Biochemist: The target is a CBS domain-containing protein, with this sequence: MIAKEFEDYLLQHEETFLTPGENLAVMIDTHNVDHAILLLSQMTYSRVPVVTADKKFVGTISLTDIMSYRMRHDLPEEEFMMTDIVHMTKMDDLTVGLDYTVSDVLHKLVDESFLPVVGEDQHFYGIITRKSILKAVNSLLHGFSKKYEIRKK

The starting minibinder is: GEERRRFLEELLKDPELLREFLKDPEGRREFFRYLVFGPPGNYEAFREVYRRVAEEAFGVKEEVFRQ

The two are predicted to dock like this:
């Protein structure tokens, strides 16, 4: 359990580690493989969130998910291009709710590289990544040194 | 053509070359289509090389959609 002051500080600056869904490139679950290849090719990152038209979280998709699906399904190229991405979307990612604690997020990010933030109605709020939380914690630690003295007990 | 295909095959063997190539959006689209529809061995080869060059899971929209 981290000190309440540190948890409160981080939660008050949630925008430093939570990337809101409206700021992310996302796919709609009924978009097709051709669309997904195009979107992924315009980016240098490995995964994209997949949501419904109503912004409900479905999962995430990467190029390797598409390639793996291609290997498992013998479809003509034209037919595969028109396949909806929901069929190859990874749906078993670990998520957190809006009531997350920083302690729980840090614990989960030991083994996960990212955590989708999803409400009870499945509304997609955004993503917390290992990198973003580390940046926020590092900023806290440097700012702490400017405001406080640490004394040994 | 055949020369272009050989170049794409070389990208799967060289993480530094791949990293530089992936800076070009049009090159990325061609390469990604090759990965999906090319030889079945592309999956394993790409997975190994991409792990070394891919540093971000997700990105912010404004940086990704530069044109």
């Amino acid at each position: 359990m981290i000190a309440k002051e540190f948890e409160d500080y981080l939660l008050q600056h949630e925008e430093t580690f939570l990337t809101p869904g409206e700021n992310l490139a996302v796919m709609i679950d009924t978009h097709n493989v051709d669309h997904a290849i195009l979107l992924l090719s315009q980016m240098t990152y490995s995964r994209v969130p997949v949501v419904t038209a109503d912004k409900k979280f479905v999962g995430t998709i990467s190029l390797t998910d598409i390639m793996s699906y291609r290997m498992r399904h013998d479809l003509p190229e034209e037919e595969f291009m028109m396949t909806d991405i929901v069929h190859m979307t990874k749906m078993d990612d670990l998520t957190v709710g809006l009531d997350y604690t920083v302690s729980d997020v840090l614990h989960k990010l030991v083994d996960e590289s990212f955590l989708p933030v999803v409400g009870e109605d499945q509304h997609f709020y955004g993503i917390i990544t290992r990198k973003s939380i580390l940046k926020a914690v590092n900023s806290l630690l440097h700012g702490f040194s400017k405001k406080y003295e640490i004394r040994k007990k | 053509g055949e020369e272009r295909r050989r170049f794409l095959e070389e990208l799967l063997k060289d993480p530094e070359l791949l990293r530089e190539f992936l800076k070009d959006p049009e090159g990325r689209r061609e390469f990604f289509r090759y990965l999906v529809f090319g030889p079945p061995g592309n999956y394993e080869a790409f997975r190994e090389v991409y792990r070394r060059v891919a540093e971000e899971a997700f990105g912010v929209k404004e940086e990704v959609f530069r044109q």

Structural biologist: The structures and outcomes are all computed, not measured, and real binding may differ.

Biochemist: If the R28Q variant were made, would it lose grip on the target?

Structural biologist: Yes, its predicted grip would loosen sharply. R28, on binder helix 3, hydrogen-bonds to the backbone of target S41 and lies against S41 and Q42. With glutamine, no reliable pose emerges. The shorter, neutral side chain probably cannot replace arginine's reach and hydrogen bonding.

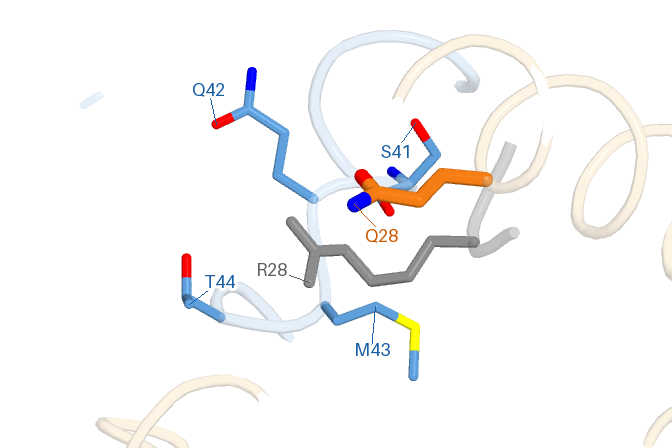
R28Q near target S41, Q42, M43 and T44, with the old side chain gray, the new one orange and target residues blue. These views use one predicted model apiece and draw its polar contacts as dashes; the discussion ignores those that don't recur across predictions.

Biochemist: Would R29Y bind more weakly than the running best, or more strongly?

Structural biologist: More strongly, the model predicts. R29, also on helix 3, rests against target L38. Tyrosine keeps that contact, adds I37 and hydrogen-bonds to D34, although binder R33 loses its salt bridge to D34. A ring with a polar tip seems to suit this greasy patch with an acidic edge. R29Y is carried forward.

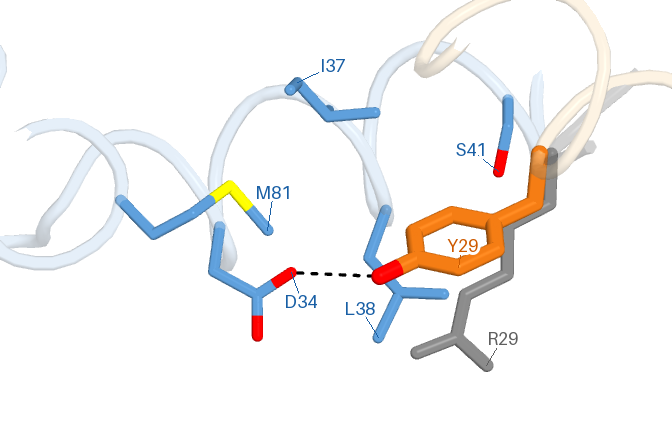
R29Y with target D34, I37, L38, S41 and M81.

Biochemist: Does Y43W with F58M, both on helix 4, bind less well?

Structural biologist: No, about as well in the prediction, so neither is kept. Y43 covers target T64, M67, S68 and M71, whereas tryptophan only grazes M71. F58 has no stable contact here, and methionine brushes target M43 and T44. As the pose shifts, binder F46 loses its contacts while R33 and F65 gain some, perhaps balancing out.

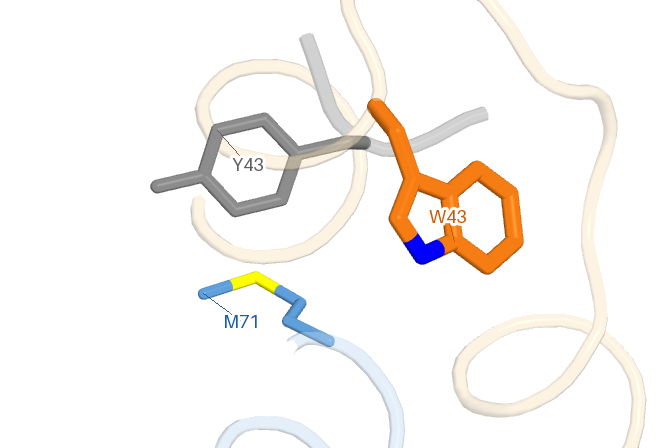
Y43W near target M71, with the old binder overlaid on the new pose.

Biochemist: Do F31M, P39L, Y43W and R66D together leave binding unchanged?

Structural biologist: No, predicted binding goes up. W43 lies against target S68 and M71, giving up T64 and M67. Position 31 on helix 3 and loop positions 39 and 66 make no lasting contact before or after. The pose moves: binder R28 adds a hydrogen bond to the target's M43 backbone, and R33 and Y50 gain packing, while L35 and V36 lose some. No single substitution can take the credit, and all four join the running best.

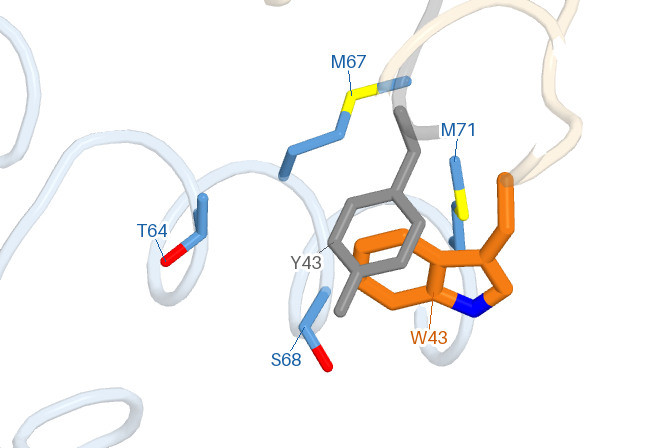
Y43W with target T64, M67, S68 and M71.

Biochemist: Should I expect R4L, Y29R, L39Y and W43Y to leave binding intact, or change it?

Structural biologist: Expect a large change for the worse. Arginine at 29 forms a salt bridge with target D34 and touches L38 and S41, but gives up I37. Y43 touches the same residues as W43, and neither position 4, on helix 1, nor 39 engages the target. Binder R28 loses its bond to target M43. These modest changes don't explain so large a drop.

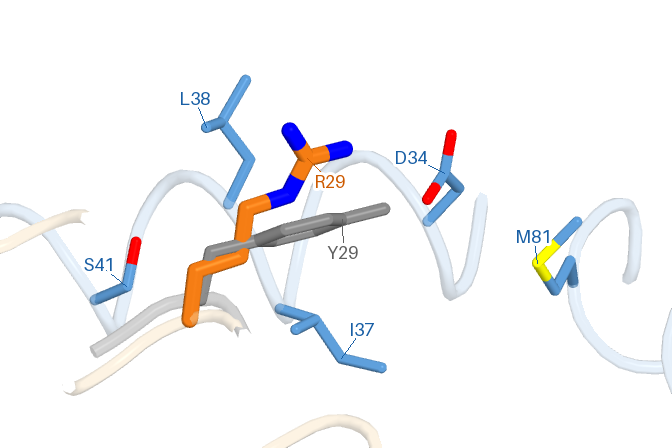
Y29R with target D34, I37, L38, S41 and M81.

Biochemist: Would a variant with R33H, L35I, F37Y and F46P lose its grip?

Structural biologist: Yes, its modelled grip would loosen greatly. On helix 3, R33 packs against target I37 and M81 and pairs with E77, while histidine only skims D34 and I37. Position 35 stays marginal, and tyrosine at 37 trades target R70 for I37. Proline removes F46's contacts with target T64 and M67 and may distort helix 4. The pose shifts too, so the blame can't be apportioned.

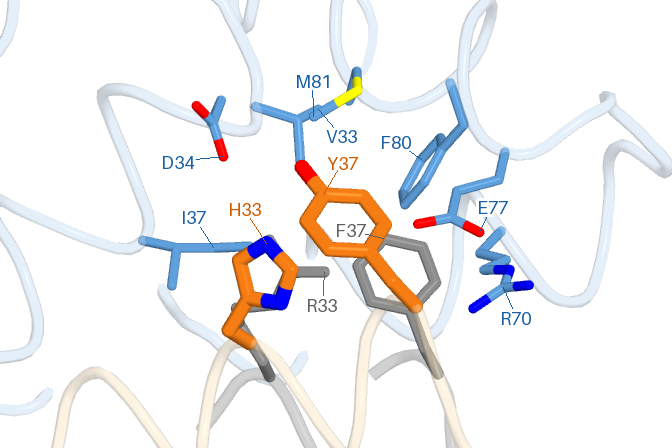
F37Y and R33H with target V33, D34, I37, R70, E77, F80 and M81.

Biochemist: Would R28Q, F32I, F37R and W43L together bind more weakly or more strongly?

Structural biologist: Far more weakly, most likely, and the model finds no dependable pose. Besides R28, three aromatics go: F32 from target L40, S41 and L63; F37 from R70, E77, F80 and M81; and W43 from S68 and M71. R28Q was very damaging alone, so this round says little about the others.

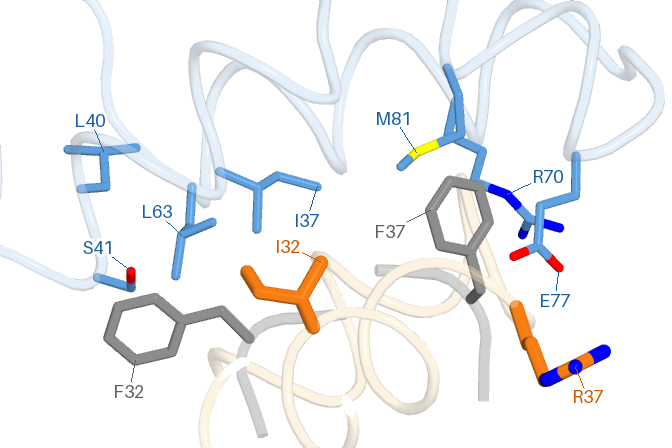
F32I and F37R overlaid on the earlier pose, with target I37, L40, S41, L63, R70, E77 and M81.

Biochemist: Does F58M alone bind less well than the running best?

Structural biologist: Yes, less well by the prediction. F58 now lies along the target loop of M43, T44, Y45 and S46, and methionine retains just a light touch on Y45. Binder R28 also loses target M43, and W43 loses M71. The flat ring probably covers this loop better than a flexible chain.

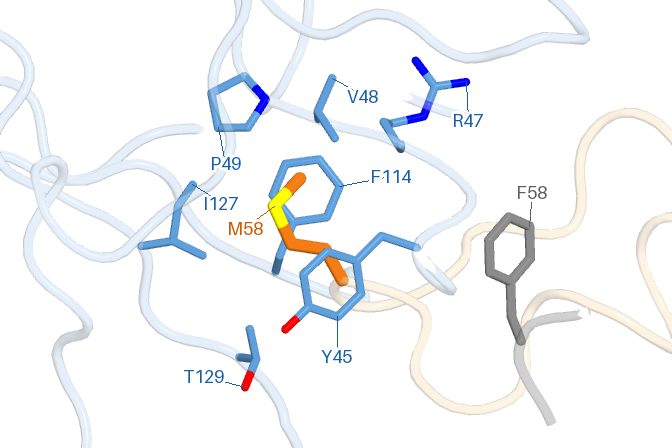
F58M with target Y45, R47, V48, P49, F114, I127 and T129, the old binder overlaid on the new pose.

Biochemist: Does R28S with F58W leave binding unchanged?

Structural biologist: No, computed binding falls steeply, with no trustworthy placement. Serine is probably too short to reproduce R28's bonds to the backbone of target S41 and M43. That could be enough by itself, so tryptophan's fit against the M43 to S46 loop remains unknown.

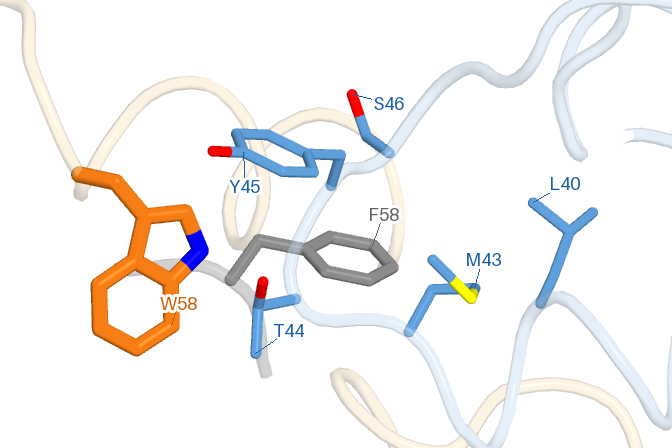
F58W overlaid on the earlier pose, with target L40, M43, T44, Y45 and S46.

Biochemist: Should I expect G41F with V64N to preserve binding, or change it?

Structural biologist: Expect it to become much worse, with no convincing pose. Both sit in binder loops, G41 just reaching target M71 and V64 just reaching R47. Such faint contacts don't explain the result, though the loop may need glycine's flexibility.

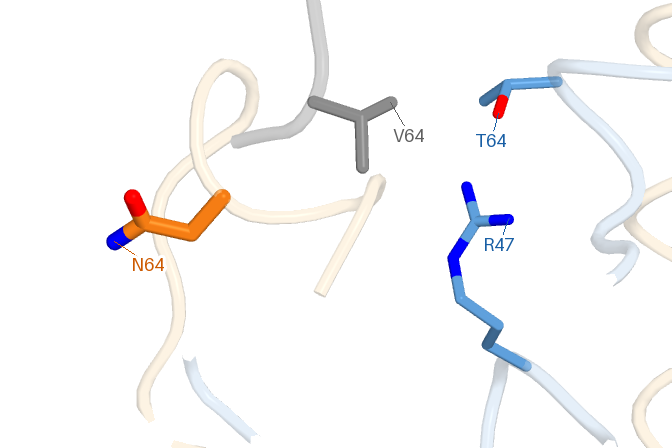
V64N overlaid on the earlier pose, with target R47 and T64.

Biochemist: With just Y29R and W43Y, would the binder lose grip?

Structural biologist: Yes, the model has it loosening. Arginine pairs with target D34 and keeps L38 but loses I37, while Y43 keeps M71 but loses S68. That fits the earlier preference for tyrosine at 29, though the pair isn't separated. The drop is smaller than with R4L and L39Y included, so one or both of those may do harm indirectly.

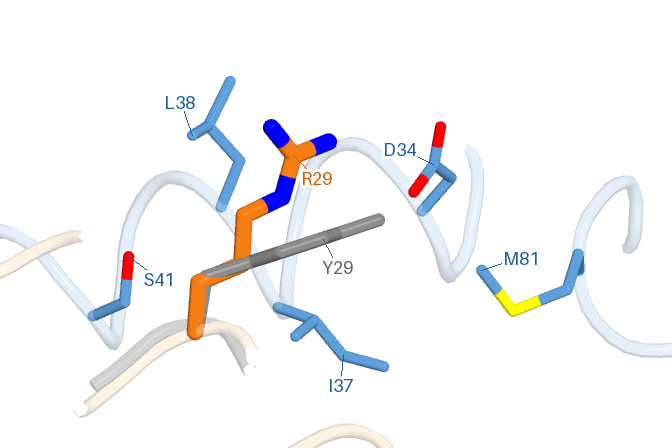
Y29R with target D34, I37, L38, S41 and M81.

Biochemist: Would R33I, N42F, F58S and V64S together bind more weakly or more strongly?

Structural biologist: Much more weakly, it is predicted, and the binder's position becomes uncertain. Isoleucine cannot form R33's salt bridge to target E77, and serine lacks the ring that covers the M43 to S46 loop. Loop residues N42 and V64 only brush target M71 and R47. Any of the four could contribute.

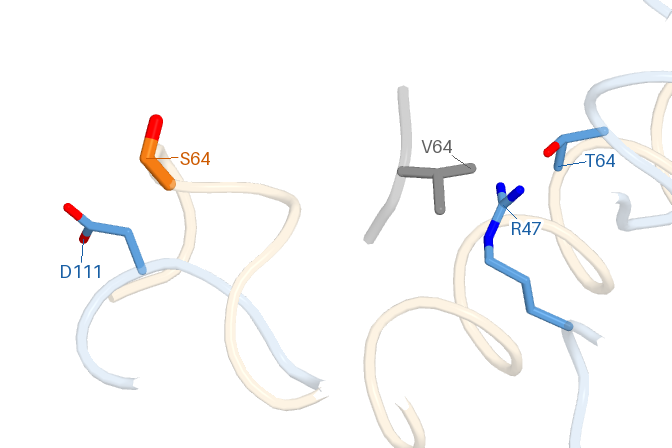
V64S overlaid on the earlier pose, with target R47, T64 and D111.

Biochemist: Does F58I bind less well?

Structural biologist: Yes, far less well in the model. Of the four target loop residues under F58, isoleucine keeps only T44, and binder R28 loses its bond to target M43. Hydrophobicity alone seems insufficient: a short, branched side chain probably cannot span this surface.

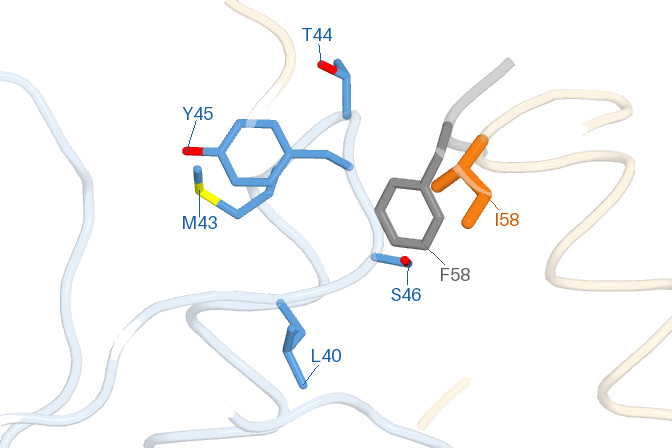
F58I with target L40, M43, T44, Y45 and S46.

Biochemist: Does A54M with F58M leave binding unchanged?

Structural biologist: No, predicted binding rises, and both are kept. A54, on helix 4, has no persistent contact, but methionine reaches target S46. M58 gives up the ring's packing and just grazes target M43, with which R28 no longer hydrogen-bonds. Meanwhile binder F65 settles against target R47, V48 and P49. Since F58M alone was worse, A54M makes the difference, perhaps by taking over at S46 and helping the tail to seat. Whether it would help alongside F58 is unknown.

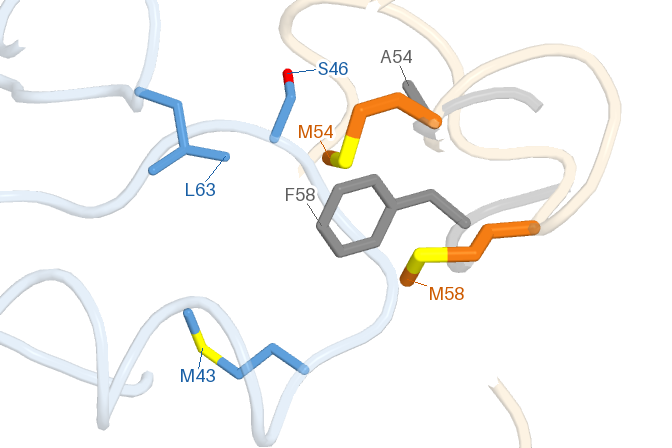
F58M and A54M with target M43, S46 and L63, the old binder overlaid on the new pose.

Biochemist: Should I expect E30L with E56L to leave binding intact, or change it?

Structural biologist: Expect a change for the worse. These positions, on helices 3 and 4, have no consistent target contact as glutamate or leucine. Binder L35, V36 and W43 even gain packing, so the contacts don't explain the decline. Replacing exposed charges with greasy groups may disturb the binder itself.

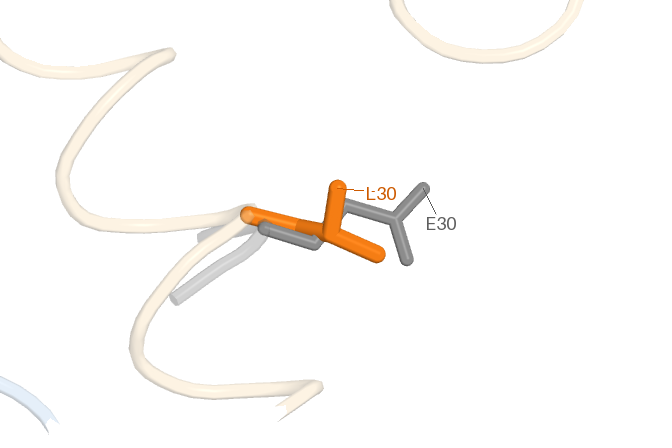
E30L, with no target residue close enough to be drawn.

Biochemist: If the F32W variant were made, would it lose grip?

Structural biologist: Yes, its predicted grip would slacken. F32, on helix 3, nestles against target L40, S41 and L63. Tryptophan keeps S41 and L63 but exchanges L40 for I37, suggesting that the larger ring sits less well in this spot.

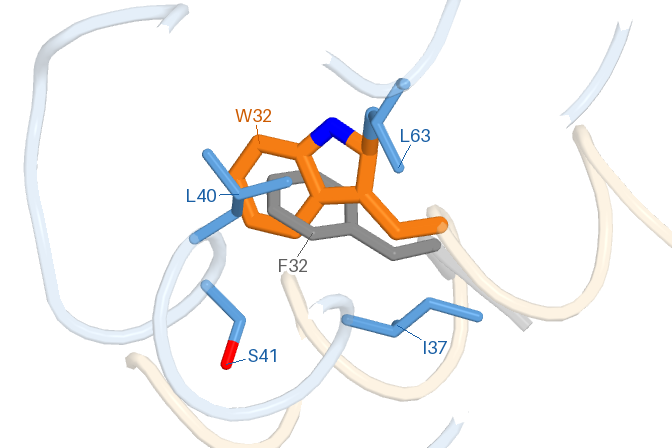
F32W with target I37, L40, S41 and L63.

Biochemist: Which design comes out best overall?

Structural biologist: The one carrying R29Y, F31M, P39L, Y43W, A54M, F58M and R66D. It is predicted to bind far better than the start, with a confidently modelled interface. Its sequence is: GEERRRFLEELLKDPELLREFLKDPEGRYEMFRYLVFGLPGNWEAFREVYRRVMEEAMGVKEEVFDQ

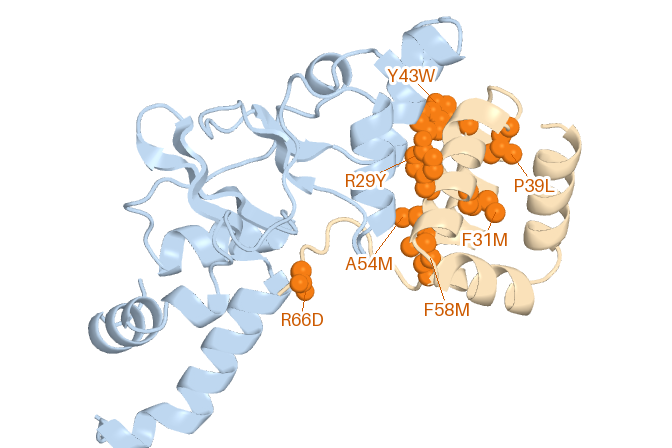
The final complex, with the target pale blue, the binder pale orange and side chains that differ from the start as orange spheres.

Biochemist: What does this target want from a binder?

Structural biologist: The predictions favor a largely aromatic face with a few well-placed polar groups. Single substitutions support arginine at 28 for the target's S41 backbone, tyrosine at 29 for D34, I37 and L38, and phenylalanine at 32 for L40, S41 and L63.

Other interface residues were changed only in groups, so their roles are less certain. R33 pairs with target E77, F37 covers R70, E77, F80 and M81, and W43 and F46 share the helix bearing T64, M67, S68 and M71. Binder V36, V60 and F65 were never varied, but they contact the target too, with F65 against R47, V48, P49, F114 and I127. The target's loop around S46 appears to want hydrophobic cover, from F58 or, better, from M54 combined with M58.

The predictions argue against shortening R28, enlarging F32, or replacing F58 with isoleucine or with methionine alone. More tentatively, they discourage proline in helix 4, changing loop residues G41 and V64, and swapping noncontacting glutamates for leucine.